Fitting an antibody Fv to a DUF6221 family protein from Terrabacter

The most distinctive residue of this site is an arginine next to the target's N-terminus, surrounded by acidic, aromatic and aliphatic side chains from the antibody. The target is a DUF6221 family protein from Terrabacter, and the site is mostly helical. All structures here are predicted, and the effects on binding are computed, not measured.

Target sequence: MRGLSEFVLARATDDEELARQYGDPGSLTSGLDWAMDVNRRVLEVDPSRLVAECEAKRRIVAEFVDAVSNYEVNVGPEGEVTRLAFVLRALALPYADHPDYQSEWRI

Starting Fv: VH: QVQLQQSGPDVVRPGVSVKISCKGSGYTFTDHEMHWVKQSHAKSLEWIGVIDLPEDEIKYNQKFKGKAAITVDKSSSTAYLELARLTSEDSAIYYCASAFFLGGMNYWGQGTSVTVSS VL: DIVLTQSPATLSVTPGDSVSLSCRASQTILPVLHWYQQKSHESPRLLIKYASRLVSGIPSRFSGSGSGTDFTLSINSVETEDFGMYFCQQSLFYPDTFGAGTKLELK

Predicted complex (target, then binder):
């Protein structure tokens, strides 16, 4: 479970770094390069939406960390940790091709 | 009452290997992670790796891949760190430490001094 | 790897002084930051886990705060047994990393 939270955060960090390269307000050409790559079957996505999605993933991981910390000091239930771990496994699924992905995480 | 007891100090020649033991008692050994940490006088603390006993998984710091091997004997509640092809840069104090999940290392062994002498 | 930068490197104080030690992370580590004390010829001792949770048996003059990238360990009214090294450590991202330490010493 520790590796799962790290994996999701690392993937969100990678995606946000990429999105910010193309989302720079002074880089109009970068945005157009995303839209013009039709031969590679890419989806057109607003870079600012990708940044927002990465922030949402980080907030979900933060809830899992909070549940773990509460359970460790006996003020929160184990069931909350287990449920949020399942949510993290769902968040990890889009990254299943990443070499650090663990097959045990697949839902 | 929790205790991590490490094997005693080693003075060895360059090029040999050493194996350090760490025996846990006073807690449920298989419910915790066991970490290995290096402390040299020239550097602070360096994380070597961990065995996650609940998930039966080992992770290494990339810096120590090929240098360190972590193993465990669950029946004796003992973890091991093997260091290969020692050089003077491997001279340090090596600690085992237990942790629960994302939490801090709440119990530490007494440390094992390894001195590589030419 | 996450870099933890501790400041100051050395802090010279008189018993009874109140002090703060800083640890800054190269990216957000949520509150998954832990503080250790190491006295001469001893193993490290966990003081604070998850940035602010005091470990059982640690004196209440120790406290921690912070989240994200900026963390503080505070000692209210330093006692002579408090002199030694203080390390921060993060366990959110592999590899775990430690700060270089702050030495707390008698003025």
């Amino acid at each position: 479970m520790r590796g799962l939270s790290e994996f999701v955060l690392a993937r969100a960090t990678d995606d946000e770094e990429l999105a910010r390269q193309y989302g720079d307000p002074g880089s109009l050409t970068s945005g157009l390069d995303w839209a013009m790559d039709v031969n590679r079957r890419v989806l057109e996505v607003d870079p600012s939406r990708l940044v927002a999605e990465c922030e949402a993933k980080r907030r979900i991981v933060a809830e899992f960390v909070d549940a773990v910390s509460n359970y460790e000091v006996n003020v929160g239930p184990e069931g909350e940790v287990t449920r949020l771990a399942f949510v993290l496994r769902a968040l990890a699924l889009p990254y299943a091709d990443h070499p650090d992905y663990q097959s045990e995480w697949r839902i | 009452q929790v205790q991590l007891q490490q094997s005693g100090p080693d003075v060895v020649r360059p090029g040999v290997s050493v194996k350090i033991s760490c025996k846990g008692s006073g807690y449920t050994f298989t419910d915790h992670e066991m970490h290995w940490v290096k402390q040299s006088h020239a550097k602070s603390l360096e994380w070597i790796g961990v065995i996650d006993l609940p998930e039966d998984e080992i992770k290494y710091n990339q810096k120590f891949k090929g240098k360190a091997a972590i193993t465990v004997d669950k029946s004796s509640s003992t973890a091991y760190l093997e260091l290969a092809r020692l050089t003077s840069e491997d001279s340090a104090i090596y600690y085992c430490a237990s942790a629960f999940f994302l939490g801090g290392m709440n119990y530490w062994g007494q440390g094992t001094s390894v001195t590589v002498s030419s | 790897d996450i870099v933890l930068t501790q400041s100051p490197a050395t802090l010279s104080v008189t018993p009874g002084d109140s002090v703060s030690l800083s640890c800054r992370a190269s990216q957000t580590i949520l509150p998954v930051l832990h503080w250790y004390q190491q006295k001469s010829h001893e193993s490290p001792r966990l003081l604070i886990k998850y940035a602010s949770r005091l470990v059982s048996g640690i004196p209440s003059r120790f406290s921690g705060s912070g989240s994200g990238t900026d963390f503080t360990l505070s000692i209210n009214s330093v006692e002579t047994e408090d002199f030694g090294m203080y390390f921060c450590q993060q366990s959110l991202f592999y590899p775990d990393t430690f700060g270089a330490g702050t030495k707390l010493e008698l003025k």

HC and LC mark the binder's heavy and light chains, each numbered sequentially. At the start, target Arg2 forms salt bridges with HC Glu33 and LC Asp96, has a backbone hydrogen bond with LC Ser91, and lies against HC Leu102 and LC Tyr94. The Fv also covers target Glu6, Leu9 and a helical stretch from Ala62 to Glu72. Each mutant is compared with the working design, meaning the best so far, and only improvements are carried forward.

The binder with HC Leu102Met is predicted to match the working design. In CDR-H3, leucine rests against target Arg2, and methionine keeps that contact while also reaching target Val65. One flexible hydrophobic side chain apparently stands in for the other, with no clear benefit from the added reach, so leucine stays.

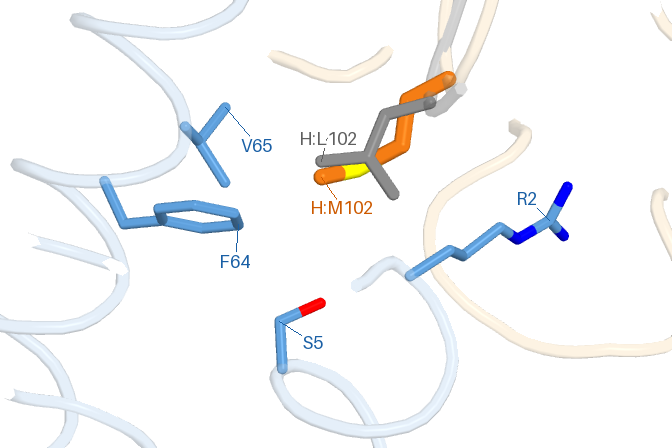
HC Leu102Met, with the old side chain in gray, the new one in orange, and target Arg2, Ser5, Phe64 and Val65 in blue. In every panel, a dashed line is a polar contact in that particular model; a bond that most other predictions lack is treated as absent in the text.

Against the working design, LC Asp96Glu likely loses on predicted binding. The aspartate in CDR-L3 forms a salt bridge with target Arg2, and the glutamate mutant cannot be placed reliably on the target. The charge is unchanged, which suggests that the pairing depends on geometry and has little room for an extra methylene.

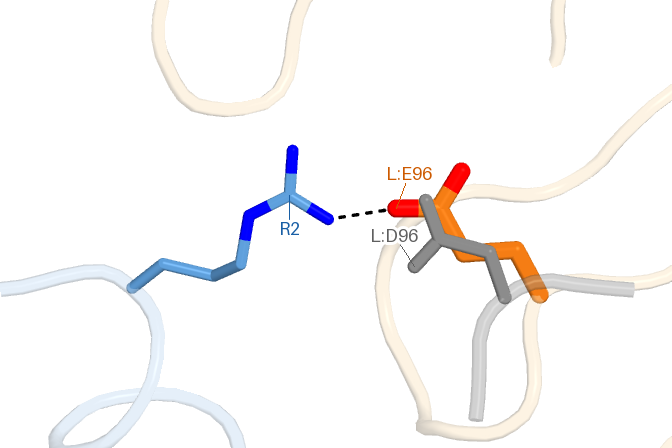
LC Asp96Glu beside target Arg2.

LC Arg53Thr is predicted to be a setback. This CDR-L2 arginine lies along target Ser69 and hydrogen bonds to target Asn70. Short, beta-branched threonine may fit the spot poorly, but the mutant's modelled complex is too uncertain to show what changes.

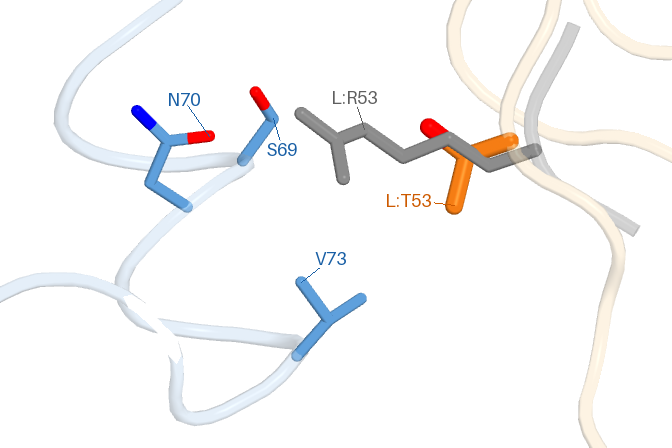
LC Arg53Thr with target Ser69, Asn70 and Val73.

The HC Glu55Met mutant is expected to bind the target about as well as the working design does. In CDR-H2, glutamate only grazes target Met1, and methionine only grazes target Glu104. Meanwhile HC Glu57 comes close to the like charge of target Glu104. Position 55 seems too peripheral for this swap to matter, and glutamate is retained.

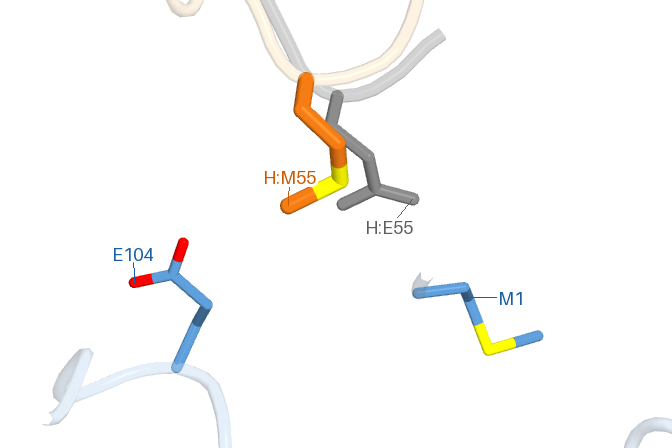
HC Glu55Met with target Met1 and Glu104.

With HC Leu102Gln and HC Gly103Glu together, predicted affinity is severely compromised. Leucine contacts target Arg2 and glycine sits just within reach of target Glu72, whereas the mutant has no dependable binding mode. Glutamine makes a hydrophobic position polar, and glutamate adds bulk and negative charge near a target acid. Either could be responsible, and the pair does not separate them.

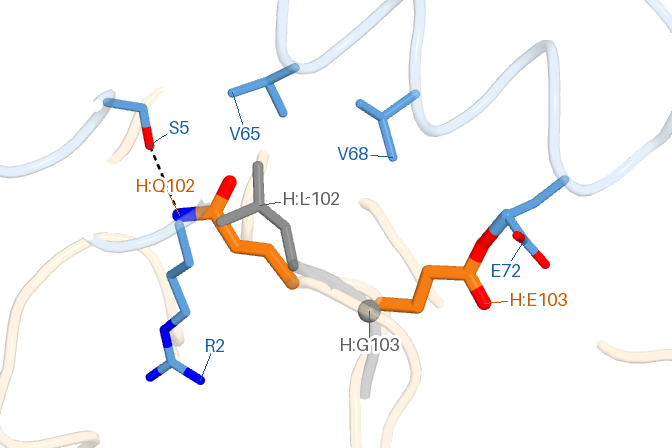
HC Leu102Gln and HC Gly103Glu with target Arg2, Val65, Val68 and Glu72.

The binder with LC Tyr50Glu and LC Tyr94Asp is predicted to underperform the working design by a wide margin. LC Tyr50, in CDR-L2, leans on target Ser69 and hydrogen bonds to target Glu72, while LC Tyr94, in CDR-L3, flanks target Arg2. No trustworthy arrangement emerges for the mutant. Losing both rings removes broad packing surfaces, and an acid at 50 may repel target Glu72, though the share of each mutation is unknown.

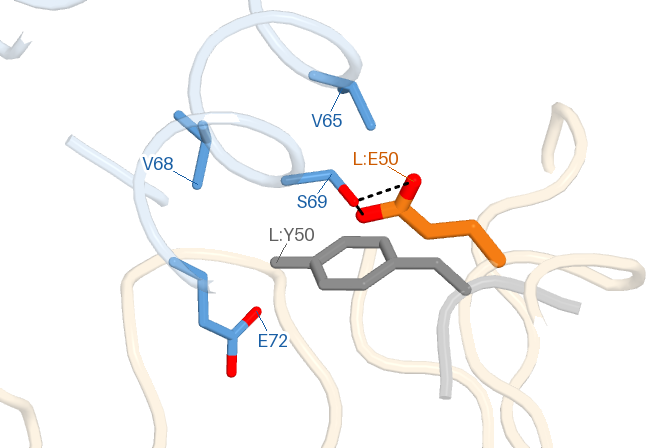
LC Tyr50Glu with target Val65, Val68, Ser69 and Glu72.

Against the working design, HC Phe101Tyr with LC Arg53Ser likely ties on computed binding. In CDR-H3, tyrosine covers target Met1 and Val68 as phenylalanine does. Serine gives up the arginine's contacts with target Ser69 and Asn70 and merely brushes target Val73. So the arginine is not indispensable, despite the threonine result: serine may be better tolerated, or tyrosine may offset a loss. Neither mutation is kept.

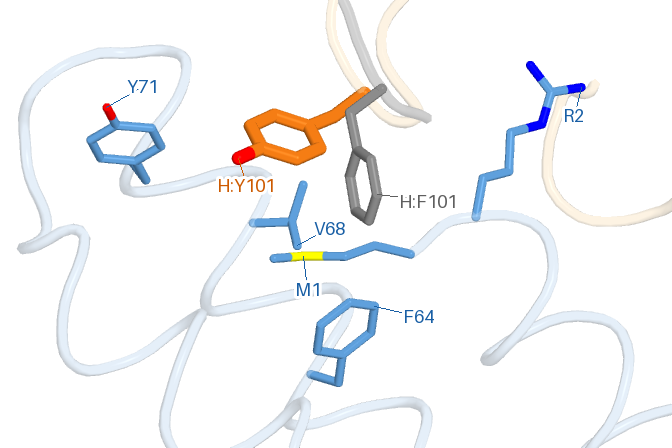
HC Phe101Tyr with target Met1, Phe64, Val68 and Tyr71.

LC Thr28Trp is likely a wash for predicted binding. Threonine in CDR-L1 hardly reaches target Arg58, while the large indole lies against both Arg58 and Leu9 of the target. Elsewhere, HC Phe100 loses its contact with target Tyr71, and LC Val32 loses target Val65. The gain at the rim may be cancelled by those losses, and threonine stays.

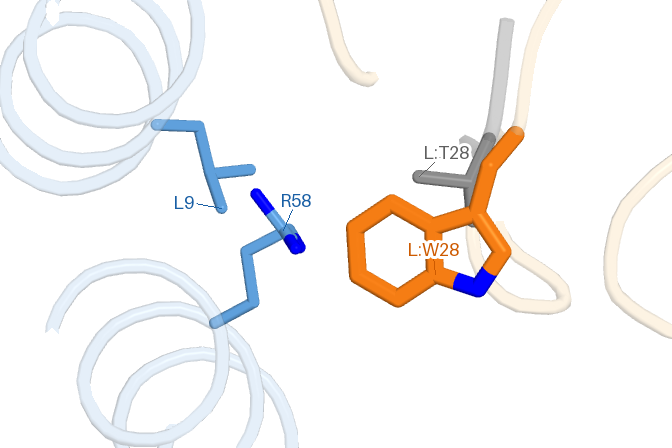
LC Thr28Trp with target Leu9 and Arg58.

The HC Leu102Glu mutant is expected to bind far less avidly than the working design. Leucine's contact with target Arg2 gives way to a complex that cannot be modelled with confidence. An acid beside an arginine sounds attractive, but target Phe64, Val65 and Val68 are also nearby, and burying a carboxylate is costly. A need for a nonpolar side chain would fit the methionine, glutamine and glutamate mutants alike.

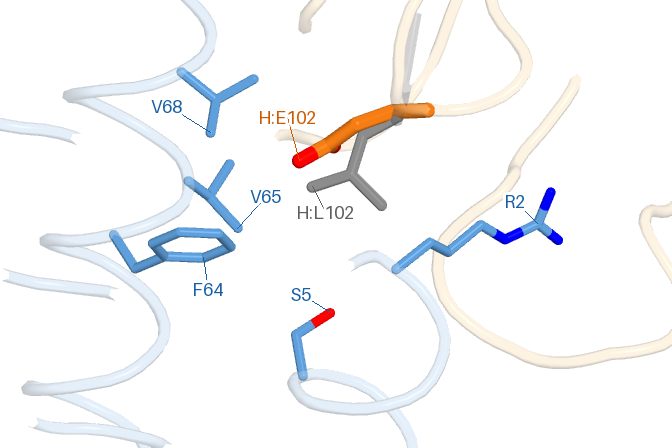
HC Leu102Glu with target Arg2, Phe64, Val65 and Val68.

With HC Phe101Trp and LC Lys49Gln, predicted affinity is essentially unaltered. Tryptophan keeps the contact with target Val68 but trades target Met1 for Val81. The framework lysine's packing and salt bridge with target Glu72 disappear, leaving glutamine in only faint contact with target Glu72 and Val73. The two mutations could each be neutral or could cancel, and neither is carried forward.

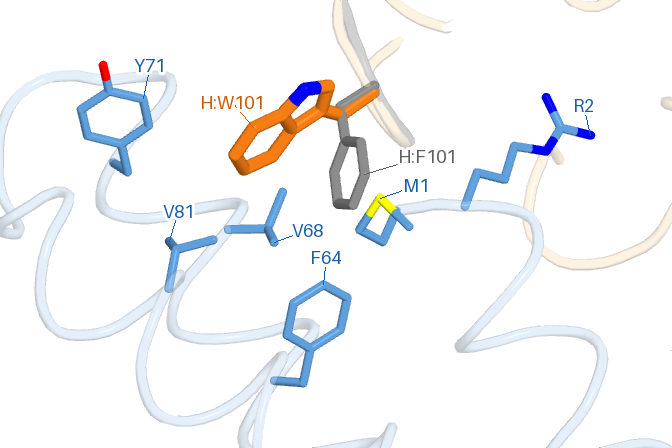
HC Phe101Trp with target Met1, Val68, Tyr71 and Val81.

The binder with HC Glu57Asp is computed to match the working design. Both acids sit at the fringe of the interface in CDR-H2, scarcely meeting target Gln102. Shortening a side chain with so little contact presumably changes little, so glutamate remains.

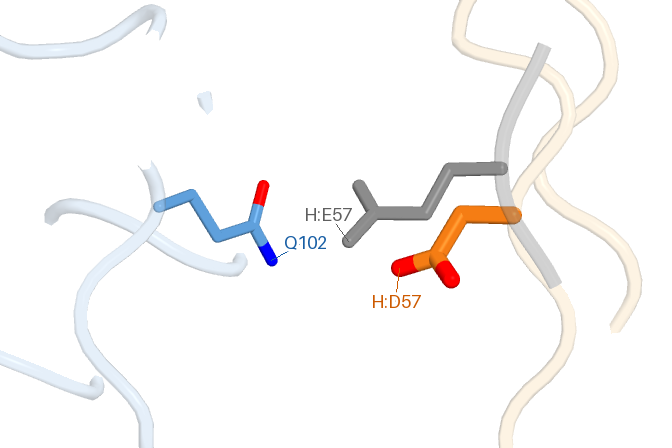
HC Glu57Asp beside target Gln102.

Against the working design, HC Phe101Ile likely wins on predicted binding. Isoleucine touches the same target residues as phenylalanine, Met1 and Val68, so the contacts alone do not explain the gain. A compact, branched side chain may fit this hydrophobic patch better than a ring, consistent with the ties for the double mutants containing tyrosine and tryptophan. HC Ile101 joins the working design.

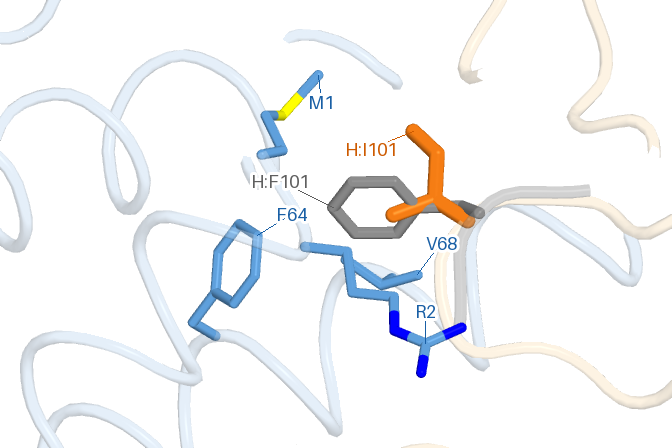
HC Phe101Ile with target Met1, Arg2, Phe64 and Val68.

LC Asp96Trp is predicted to be a major setback. Tryptophan cannot replace the salt bridge to target Arg2, and the mutant finds no convincing placement. It probably also crowds the space around the arginine. Together with the glutamate result, this suggests that the position needs both a negative charge and a short side chain.

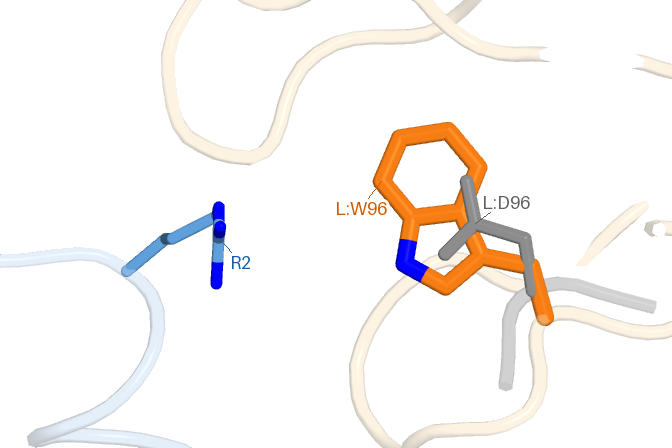
LC Asp96Trp beside target Arg2.

The LC Pro31Lys mutant is expected to bind more avidly than the working design. Proline in CDR-L1 only skims target Val65. Lysine extends along target Val65 and Asp66, forms a salt bridge with that aspartate, and hydrogen bonds to target Ser69. Its hydrocarbon stem and charged tip plausibly suit this mixed surface.

There are shifts elsewhere too. LC Leu30 gains contact with target Val61 and LC Phe93 gains a backbone hydrogen bond with target Arg2, while HC Glu33 loses its salt bridge to that arginine and LC Arg53 leaves target Ser69. LC Lys31 is carried forward.

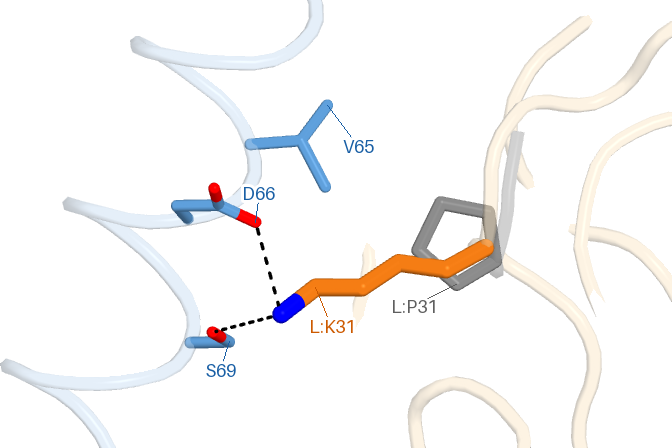
LC Pro31Lys with target Val65, Asp66 and Ser69.

With HC Phe100Thr and LC Leu92Val, predicted affinity is improved. In CDR-H3, phenylalanine spans target Val68, Tyr71 and Glu72, whereas threonine touches only Glu72. Neighbouring HC Ile101 now reaches target Tyr71 and makes a backbone hydrogen bond with target Glu72. In CDR-L3, valine keeps leucine's contact with target Leu9.

HC Glu57 also settles against target Gln102, while LC Lys49 loses its packing against target Glu72, and LC Phe93 loses target Glu6 and its hydrogen bond with target Arg2. Smaller side chains may let the loops seat better, but neither mutation can be credited alone. Both enter the working design.

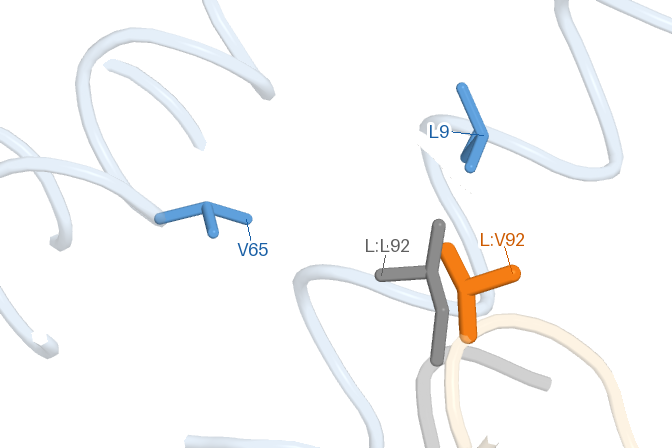
LC Leu92Val with target Leu9 and Val65.

The binder with LC Leu30Lys and LC Tyr94Val is predicted to fall far short of the working design. LC Leu30 sits on a nonpolar patch of target Leu9, Val61 and Ala62, and LC Tyr94 lies against target Arg2 and Glu6. The mutant's position on the target is uncertain. Lysine would bring charge to that patch, near target Arg58 and Arg59, and valine lacks the ring's reach, so either may contribute. Both are dropped.

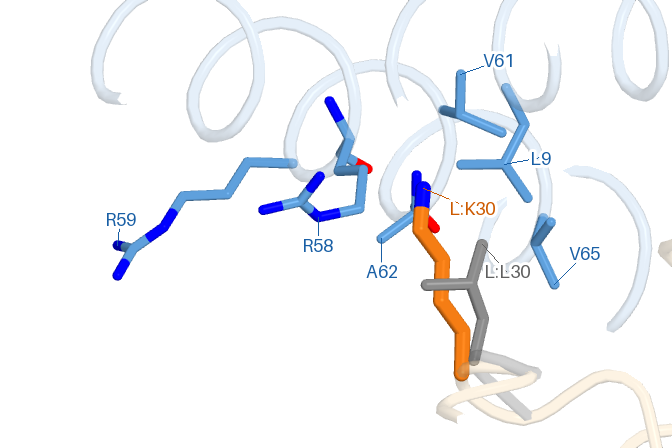
LC Leu30Lys, laid onto the earlier design's pose, with target Leu9, Arg58, Arg59, Val61 and Ala62.

The best design overall carries HC Phe100Thr, HC Phe101Ile, LC Pro31Lys and LC Leu92Val. It is predicted to bind far better than the starting Fv, and its interface is modelled with confidence.

Final Fv: VH: QVQLQQSGPDVVRPGVSVKISCKGSGYTFTDHEMHWVKQSHAKSLEWIGVIDLPEDEIKYNQKFKGKAAITVDKSSSTAYLELARLTSEDSAIYYCASATILGGMNYWGQGTSVTVSS VL: DIVLTQSPATLSVTPGDSVSLSCRASQTILKVLHWYQQKSHESPRLLIKYASRLVSGIPSRFSGSGSGTDFTLSINSVETEDFGMYFCQQSVFYPDTFGAGTKLELK

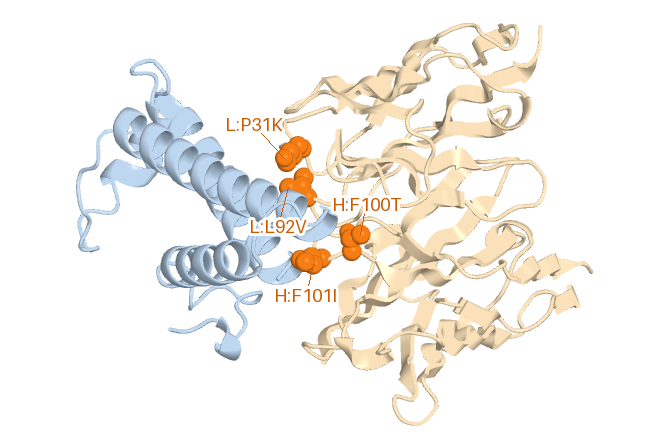
The whole final complex, with the target in pale blue, the binder in pale orange, and side chains that differ from the start as orange spheres.

For this target, the predictions favor a short acid at LC 96 paired with target Arg2, flanked by LC Tyr94 and a nonpolar side chain, leucine or methionine, at HC 102. They favor compact isoleucine at HC 101 against target Met1 and Val68, and lysine at LC 31 opposite target Asp66. The smaller HC Thr100 and LC Val92 are favored as a pair. LC Tyr50 at target Glu72 and LC Leu30 on the patch around target Leu9 look worth preserving, although the evidence for them, as for LC Tyr94, comes from double mutants.

The predictions argue against a longer or bulkier residue at LC 96, an acid at HC 102, threonine at LC 53, and probably charged replacements at LC 30 and LC 50. The swaps tried at the rim, at HC 55, HC 57 and LC 28, make little computed difference, so the fit at the centre and the charge pairing along the target's helices deserve attention first.